Substitutions in a minibinder modeled against a response regulator

The starting design is a 73-residue minibinder that rests three helices and a short strand against its target, a response regulator from Pseudomonadota. All structures and changes in binding described here are computed, and none has been checked by experiment.

Target sequence: MTEPLLRTIMLIDDSEADNFFHGLLLERSGLALRVKVFEWAEKALAWFADNPFHDVDLVLLDINMPRMDGFEFLDHFHLLPDEHKGDARICMLSSSPLDHERERALGYPRVADFIVKPLEDETLPQLVRARTIR

Starting design: MKKHKVSEETLKKKYLTFVELMKEYRKAKGLEGEGELNDPKEREANEQMLKLLDKHGVSIEDYREYVKKKQNQ

Predicted starting complex, target first:
């Protein structure tokens, strides 16, 4: 009997290929009840603004996106009222392991981890740890 | 002569094909922008996408291999 540890994982990434690969990995893992995908960070932000008390436990957030990038998303997300942020924690997903980007991202209160793409079966426990039960 | 470059170029070409097919397929199905992977329509589209990739000689492993190679460079 396998119960999902998380309710909703949200992927925010402009790459349809990355979303497909990571979404498939997450769905096959059974880690979450639901996987939501946004290809535009500003659309994801609007969704949070419209949906207080949501069930998103974890956001996997890309850094390099057109229009609104990952750091701009982080700035706006943290300005939302608490009920619109809910219980969500954020893991950055990056193909570029730059130390200054990692340090900057981890300075945001809701950012729990910084993971280098691609996600793999071996890294899924890291996602669980990033979502602090407490 | 430059066998390493030819192999790397082949992997890059497969990765780019993966990306292109994903964009075109999702656009043709009206799935661009946002979605929920648990939606039956999304699930069916993803299964058909895997078959389409296979027909073009490209796999999710090609995607994984290329991304890992770039991250180590």
């Amino acid at each position: 009997m396998t119960e999902p540890l998380l309710r909703t994982i949200m992927l925010i990434d402009d790459s349809e290929a990355d979303n497909f690969f990571h979404g498939l990995l997450l769905e096959r893992s059974g880690l979450a009840l639901r996987v939501k995908v946004f290809e535009w960070a500003e659309k994801a932000l609007a969704w949070f603004a419209d949906n207080p008390f949501h069930d998103v436990d974890l956001v996997l957030l890309d850094i390099n996106m057109p229009r609104m990038d990952g750091f701009e998303f982080l700035d706006h997300f943290h300005l939302l009222p608490d009920e619109h942020k809910g219980d969500a924690r954020i893991c950055m997903l990056s193909s570029s392991p730059l130390d200054h980007e990692r340090e900057r991202a981890l300075g945001y209160p809701r950012v729990a981890d910084f993971i280098v793409k691609p996600l793999e079966d071996e890294t899924l426990p890291q996602l669980v740890r990033a979502r602090t039960i407490r | 002569m430059k066998k390493h470059k030819v192999s790397e170029e082949t992997l890059k070409k497969k990765y780019l094909t993966f990306v292109e097919l994903m964009k075109e397929y999702r656009k043709a199905k009206g799935l661009e922008g946002e979605g929920e992977l648990n939606d039956p329509k999304e699930r069916e589209a993803n299964e058909q996408m895997l078959k389409l990739l296979d027909k073009h000689g490209v796999s999710i492993e090609d995607y994984r291999e290329y991304v890992k190679k770039k991250q180590n460079q």

The binder's strand and flanking loops form backbone hydrogen bonds with target Val35, Val37 and Glu39. Its helices surround a target helix bearing Ala17, Phe20, Phe21 and Leu24, and the third also reaches target Val116, Lys117, Pro118 and Glu120. Each candidate is made from, and compared with, the best design so far, called the incumbent.

The first candidate carries Glu34Trp, at a strand position that lies against target Phe38. Predicted binding is weaker. The tryptophan instead meets target Phe20, Gly23, Val35 and Val37, the binder shifts, and its Gly33 and Gly35 lose their backbone hydrogen bonds to the target. Accommodating the large ring probably disrupts the strand pairing.

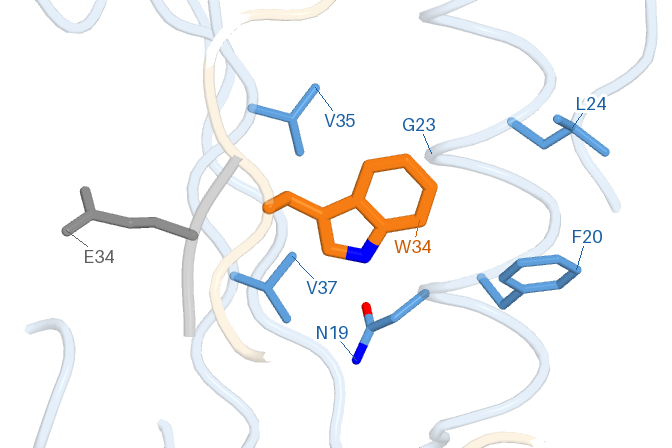
Glu34Trp near target Phe20, Gly23, Val35 and Val37, with the old binder overlaid on the new pose, the old side chain gray, the new one orange and target residues blue. Throughout, dashed lines are the polar contacts of just the one model drawn; the description keeps to bonds found in a majority of the models.

Leu50Val + Gln71Leu alters a second-helix contact with target Phe20 and Leu24 and a third-helix contact with target Val116. The pair makes predicted binding much weaker. The binder can no longer be placed reliably, so contacts cannot explain the loss or assign it to either substitution.

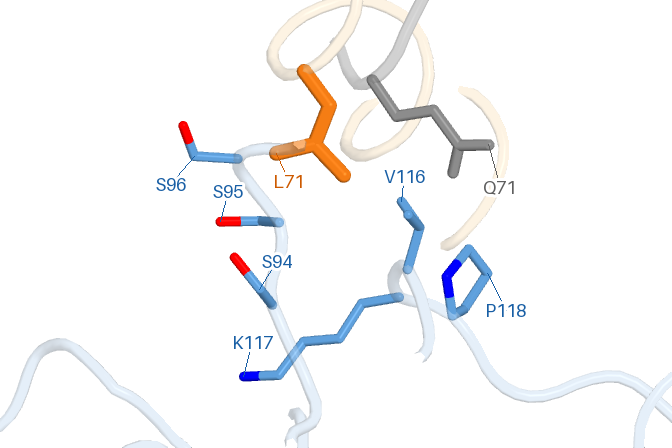
Gln71Leu near target Val116, Lys117 and Pro118, with the candidate overlaid on the earlier pose.

Glu36Tyr replaces a strand residue that forms salt bridges with target Arg34 and Lys36. Predicted binding weakens. Tyrosine still touches both basic residues but has no charge to pair with them, which suggests that the acidic group matters here.

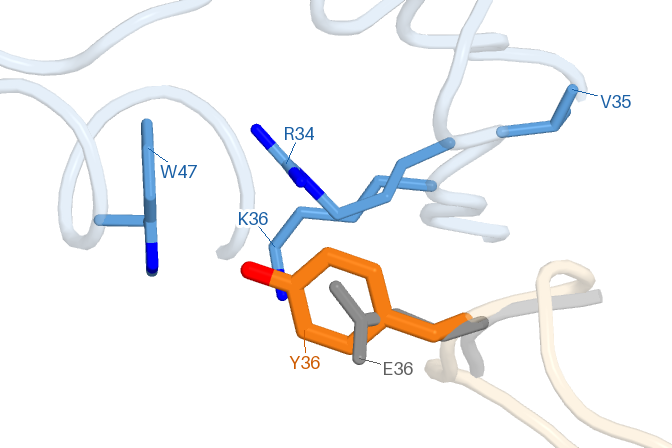
Glu36Tyr beside target Arg34 and Lys36.

In the third helix, Ile60Val + Tyr63His changes two residues touching target Phe21, with the tyrosine also contacting target Ala17 and hydrogen bonding to Asp18. The result is much weaker predicted binding. Both new residues reach target Phe21, but histidine loses the tyrosine's other contacts, a plausible cause that this pair alone cannot establish.

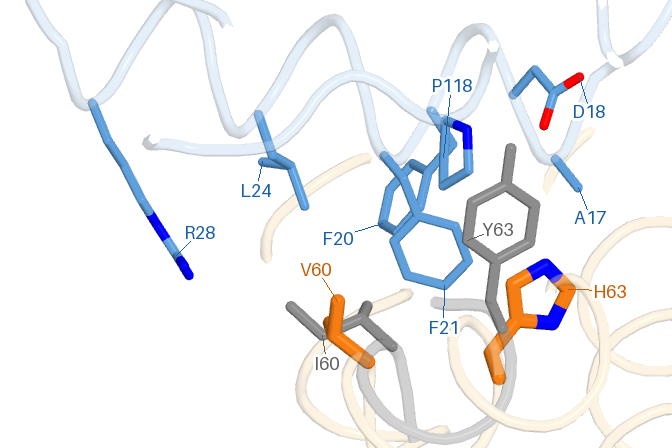
Ile60Val + Tyr63His near target Ala17, Asp18 and Phe21.

Gly35Ala adds a methyl group where the binder's strand pairs with the backbone of target Val37. Predicted binding is stronger, and this candidate becomes the incumbent. The pairing persists, and binder Met22 gains a contact with target Ala17. Alanine is less flexible than glycine and may help hold the strand in its bound shape.

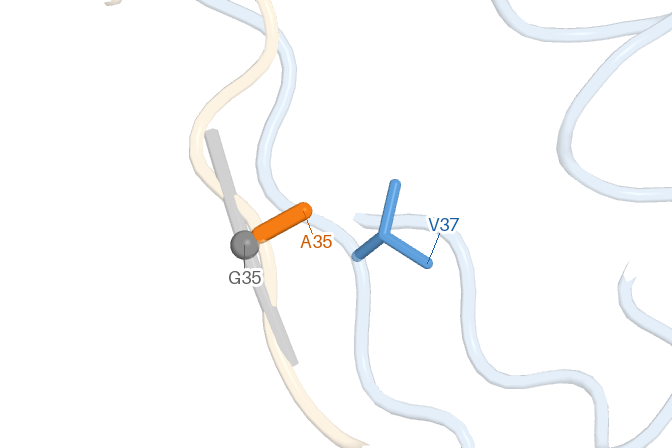
Gly35Ala beside target Val37.

Asn38Trp replaces a loop residue that touches target Arg34 and hydrogen bonds to the backbone of target Leu33 and Val35. Binding is predicted to be much weaker. Tryptophan lies against target Arg34 and Val35 without those hydrogen bonds, and its added surface apparently cannot compensate.

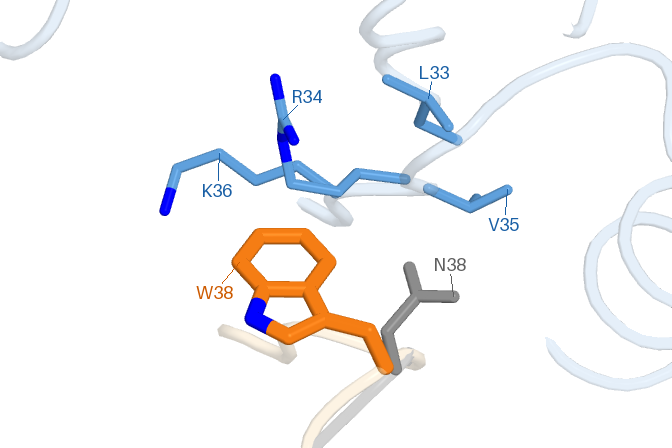
Asn38Trp near target Leu33, Arg34 and Val35.

Ala35Thr returns to the strand position paired with target Val37. Predicted binding is weaker, so alanine stays. That pairing survives and binder Glu34 gains a salt bridge with target Lys36, but binder Gly33 and Asn38 lose hydrogen bonds to the backbone of target Glu39 and Leu33, respectively. The larger, branched side chain may distort the strand's fit at both ends.

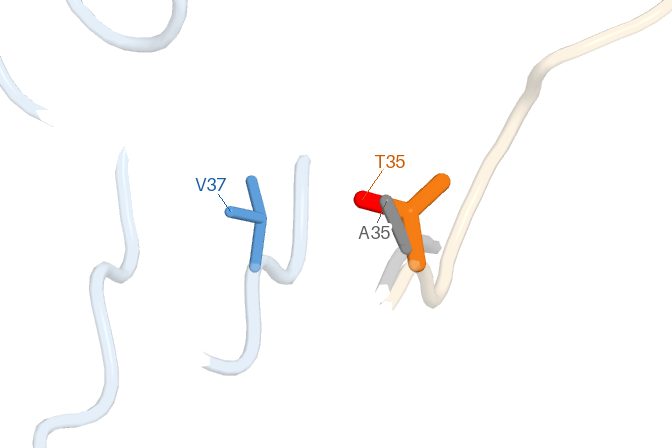
Ala35Thr beside target Val37.

Leu50His changes a second-helix residue resting on target Phe20. This candidate has much weaker predicted binding. Histidine keeps the contact, and binder Ile60 also reaches that ring, so lost contacts are not the explanation. Placing a small polar ring against a hydrophobic surface may be costly.

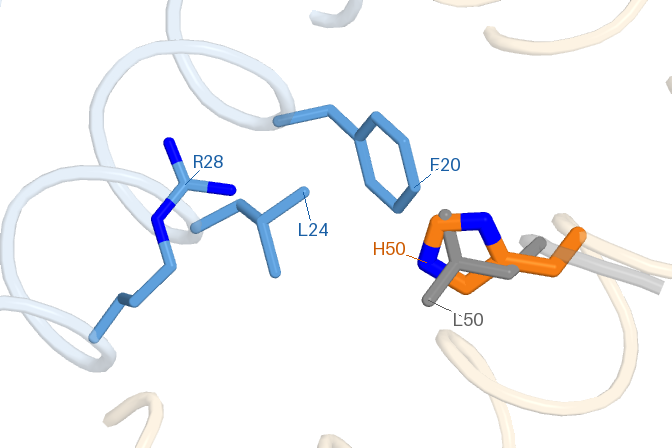
Leu50His near target Phe20 and Leu24.

In Leu37Tyr + Arg64Leu, the original loop leucine touches target Gly23, Val35 and Val37, while the third-helix arginine touches target Phe21 and forms a salt bridge with Glu120. Predicted binding weakens greatly. Tyrosine adds contacts with target Phe20 and Leu24, and the new leucine meets target Phe21 and Pro118, but the salt bridge disappears. Crowding at the loop, the missing charge, or both could be responsible.

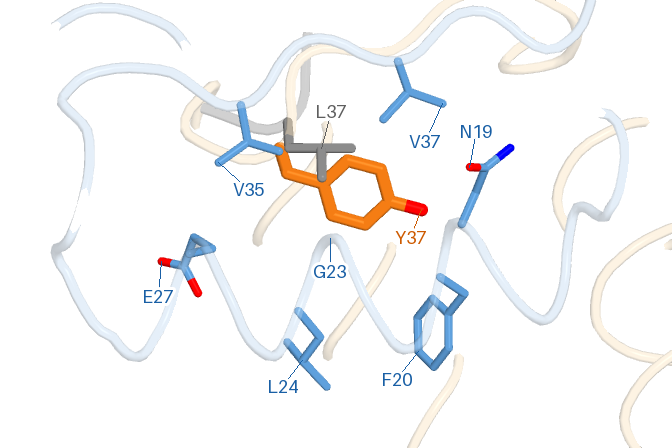
Leu37Tyr among target Phe20, Gly23, Leu24, Val35 and Val37.

Tyr63Arg replaces the ring that sits against target Ala17 and Phe21 and hydrogen bonds to Asp18. Much weaker predicted binding follows. Arginine keeps these neighbors and forms a salt bridge with target Asp18, while binder Arg64 loses its bridge to target Glu120. A flexible, charged chain seems a poor substitute for a flat ring tipped with a hydroxyl.

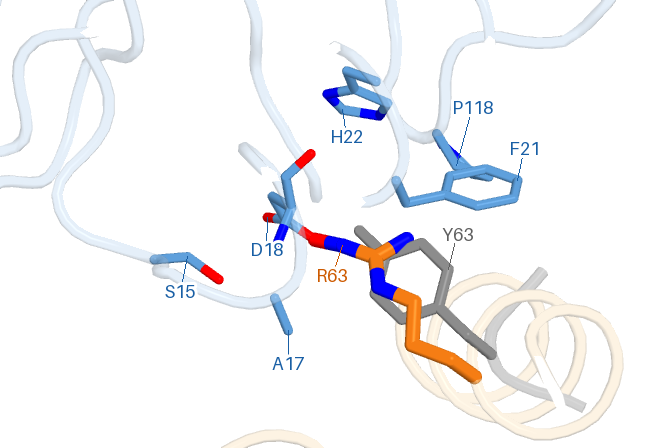
Tyr63Arg near target Ala17, Asp18 and Phe21.

Lys23Arg + Arg43Glu alters a first-helix contact with target Glu16 and a second-helix salt bridge with target Glu27. Predicted binding is weaker. Binder Arg23 still touches target Glu16, whereas binder Glu43 finds no consistent partner. The charge reversal is the likelier cause, though it is not tested alone.

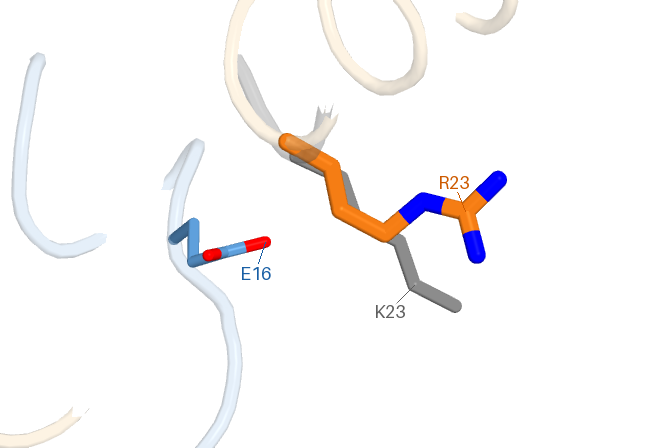
Lys23Arg beside target Glu16.

Glu36Asp + Val67Met shortens the strand's acidic residue, paired with target Lys36 in the incumbent, and lengthens a third-helix residue touching target Lys117 and Pro118. Predicted binding strengthens, and both substitutions are carried forward. Aspartate bridges to target Arg34 instead, methionine keeps valine's partners, and binder Tyr63 adds a hydrogen bond to the backbone of target Asp18. Better charge pairing or closer packing could each contribute.

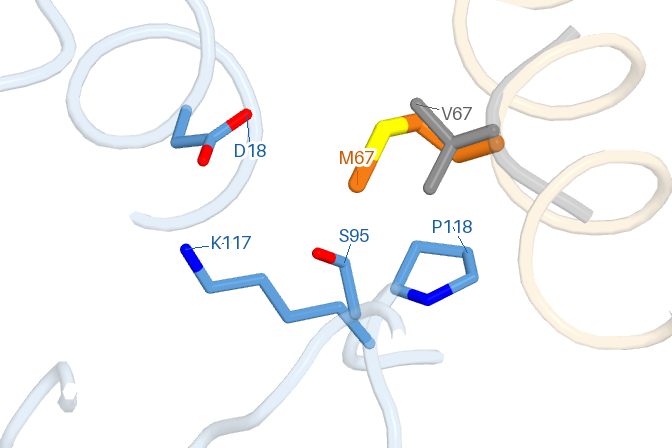
Val67Met near target Lys117 and Pro118.

Gln71Arg replaces a residue that touches target Val116 and now hydrogen bonds to the backbone of target Lys117. Predicted binding is essentially unchanged, and the incumbent stays. Arginine remains against target Val116 and trades the hydrogen bond for a salt bridge with target Glu120, while binder Tyr63 loses its added hydrogen bond. The gains and losses may cancel.

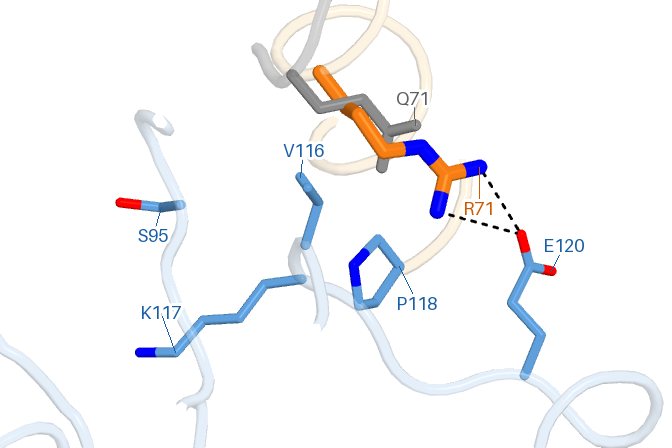
Gln71Arg near target Val116, Lys117 and Glu120.

Phe18Gln + Leu53Phe changes a first-helix ring lying on target Ala17 and Phe20, and a second-helix leucine that also touches Phe20. The candidate is predicted to bind much more weakly. Binder Phe53 keeps its contact, but Gln18 makes no lasting one, and the binder shifts, with its Val19 and Met22 leaving target Ala17. Losing the ring plausibly loosens the first helix, although added bulk at binder position 53 may contribute.

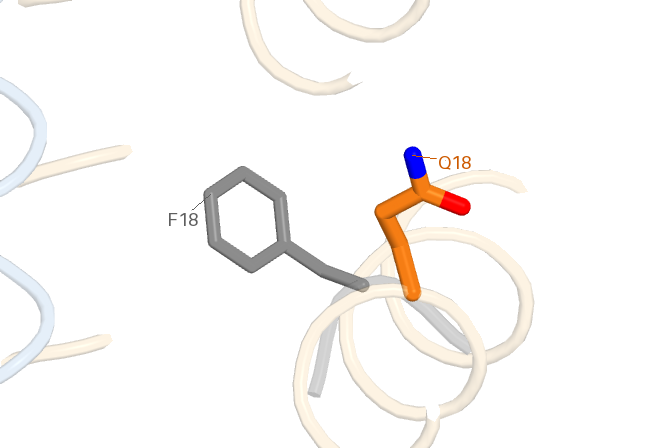
Phe18Gln, with the old binder overlaid on the new pose and no target residue near enough to draw.

Tyr63Phe + Met67Asn removes the hydroxyl bonded to target Asp18 and replaces the side chain against target Lys117 and Pro118. Predicted binding is far weaker. Phenylalanine touches only target Phe21, while asparagine leaves methionine's partners to hydrogen bond with target Asp18. That bond apparently cannot offset the losses, which cannot be apportioned between the substitutions.

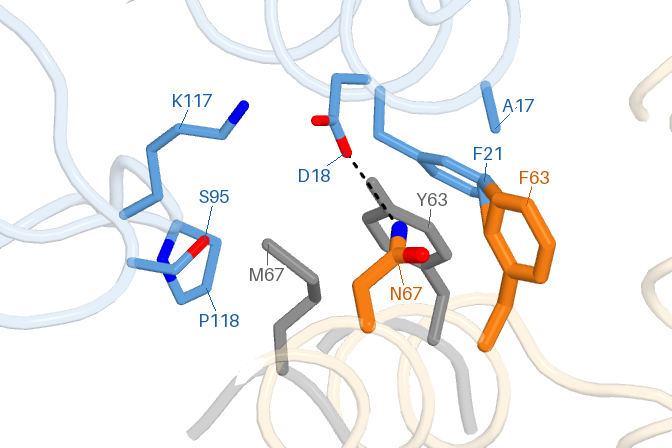
Tyr63Phe + Met67Asn near target Asp18, Phe21, Lys117 and Pro118.

Met22Ile changes a first-helix residue nestled against target Glu16, Ala17 and Phe20. With stronger predicted binding, it becomes the incumbent. Isoleucine has the same partners, and binder Asn38 and Tyr63 lose hydrogen bonds to the target backbone, so the contacts do not explain the gain. A less flexible hydrophobic side chain may occupy the site at lower cost.

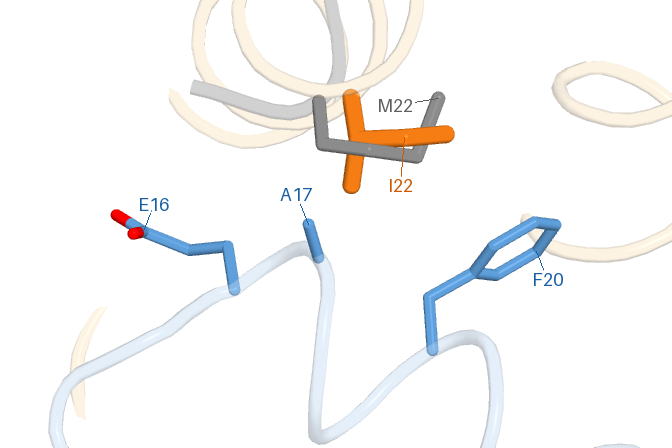
Met22Ile against target Glu16, Ala17 and Phe20.

Phe18Gln + Asn38Asp replaces the ring on target Ala17 and Phe20 together with the loop amide bonded to the backbone of target Leu33. Predicted binding comes out weaker. Glutamine touches target Phe21 instead, and aspartate stays beside target Arg34 but cannot donate the hydrogen bond. Either the lost hydrophobic packing or the lost bond could account for the decline.

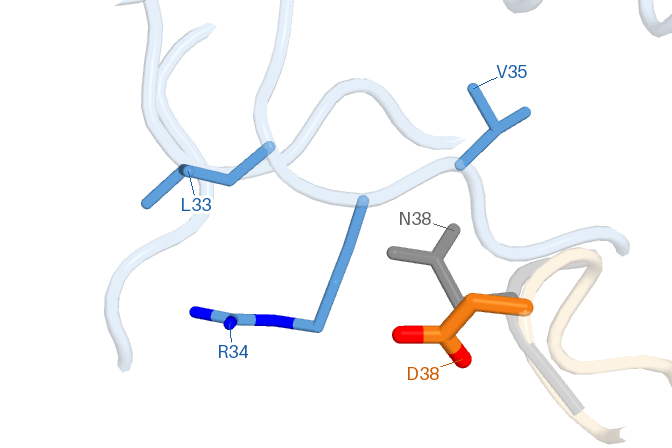
Asn38Asp near target Leu33, Arg34 and Val35.

Ile60Val, now alone, trims a side chain touching target Phe20, Phe21 and Leu24. Predicted binding is about the same, and isoleucine is retained. Valine reaches only target Phe21, suggesting that the other contacts add little. This also points to Tyr63His as the main liability in the earlier pair, although the surrounding design has since changed.

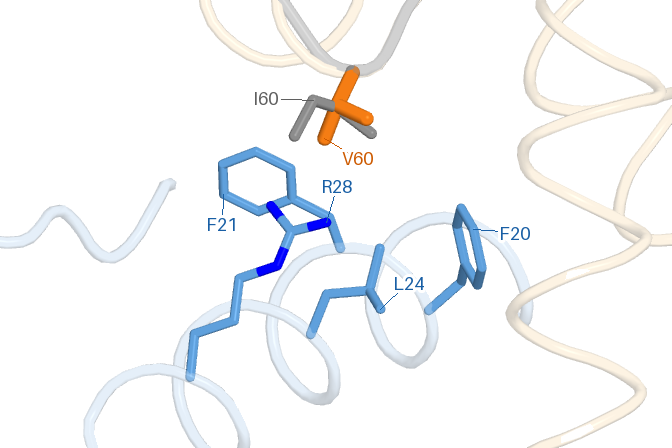
Ile60Val near target Phe20, Phe21 and Leu24.

Asn46Asp + Leu50Tyr alters two second-helix residues that each touch target Phe20 and Leu24. Predicted binding hardly changes, leaving the incumbent in place. Aspartate keeps both contacts but lies near the like charge of target Glu27, tyrosine touches only target Leu24, and binder Asn38 regains its hydrogen bond to target Val35. Tyrosine's larger nonpolar face may suit this site better than histidine's, though opposing effects could be hidden within the pair.

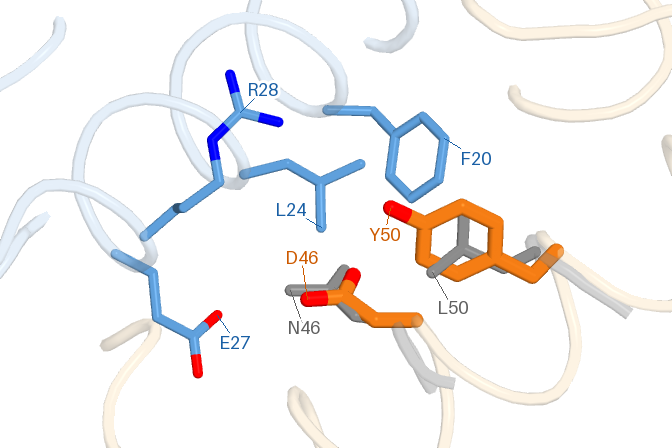
Asn46Asp + Leu50Tyr near target Phe20, Leu24 and Glu27.

The best design overall carries Met22Ile + Gly35Ala + Glu36Asp + Val67Met. Its predicted binding is much stronger than that of the starting design, and its interface is modeled with confidence.

Final design: MKKHKVSEETLKKKYLTFVELIKEYRKAKGLEGEADLNDPKEREANEQMLKLLDKHGVSIEDYREYMKKKQNQ

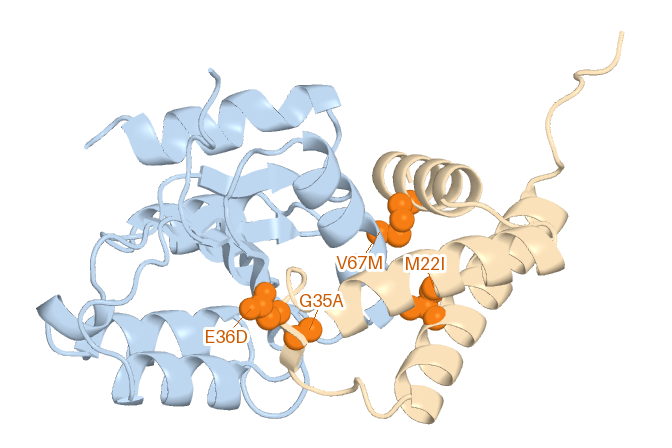
The whole final complex, with the target pale blue, the binder pale orange and the substituted side chains shown as orange spheres.

Against this target, the predictions favor hydrophobic cover over target Ala17, Phe20, Phe21 and Leu24, supplied by binder Phe18, Ile22, Leu50 and their neighbors, with isoleucine or valine at position 60. They favor tyrosine at binder position 63, where it combines ring packing with a hydrogen bond to target Asp18. Along the binder's strand and adjoining loop, they favor intact backbone pairing, alanine at 35, an acid at 36 facing target Arg34 and Lys36, and a compact hydrogen bond donor at 38. Support for binder Phe18, Leu37, Met67 and the arginines at 43 and 64 comes only from paired substitutions. The predictions disfavor bulky aromatic residues along the strand and loop, histidine at binder position 50, and trading well-placed hydrogen bonds or salt bridges for extra contact surface.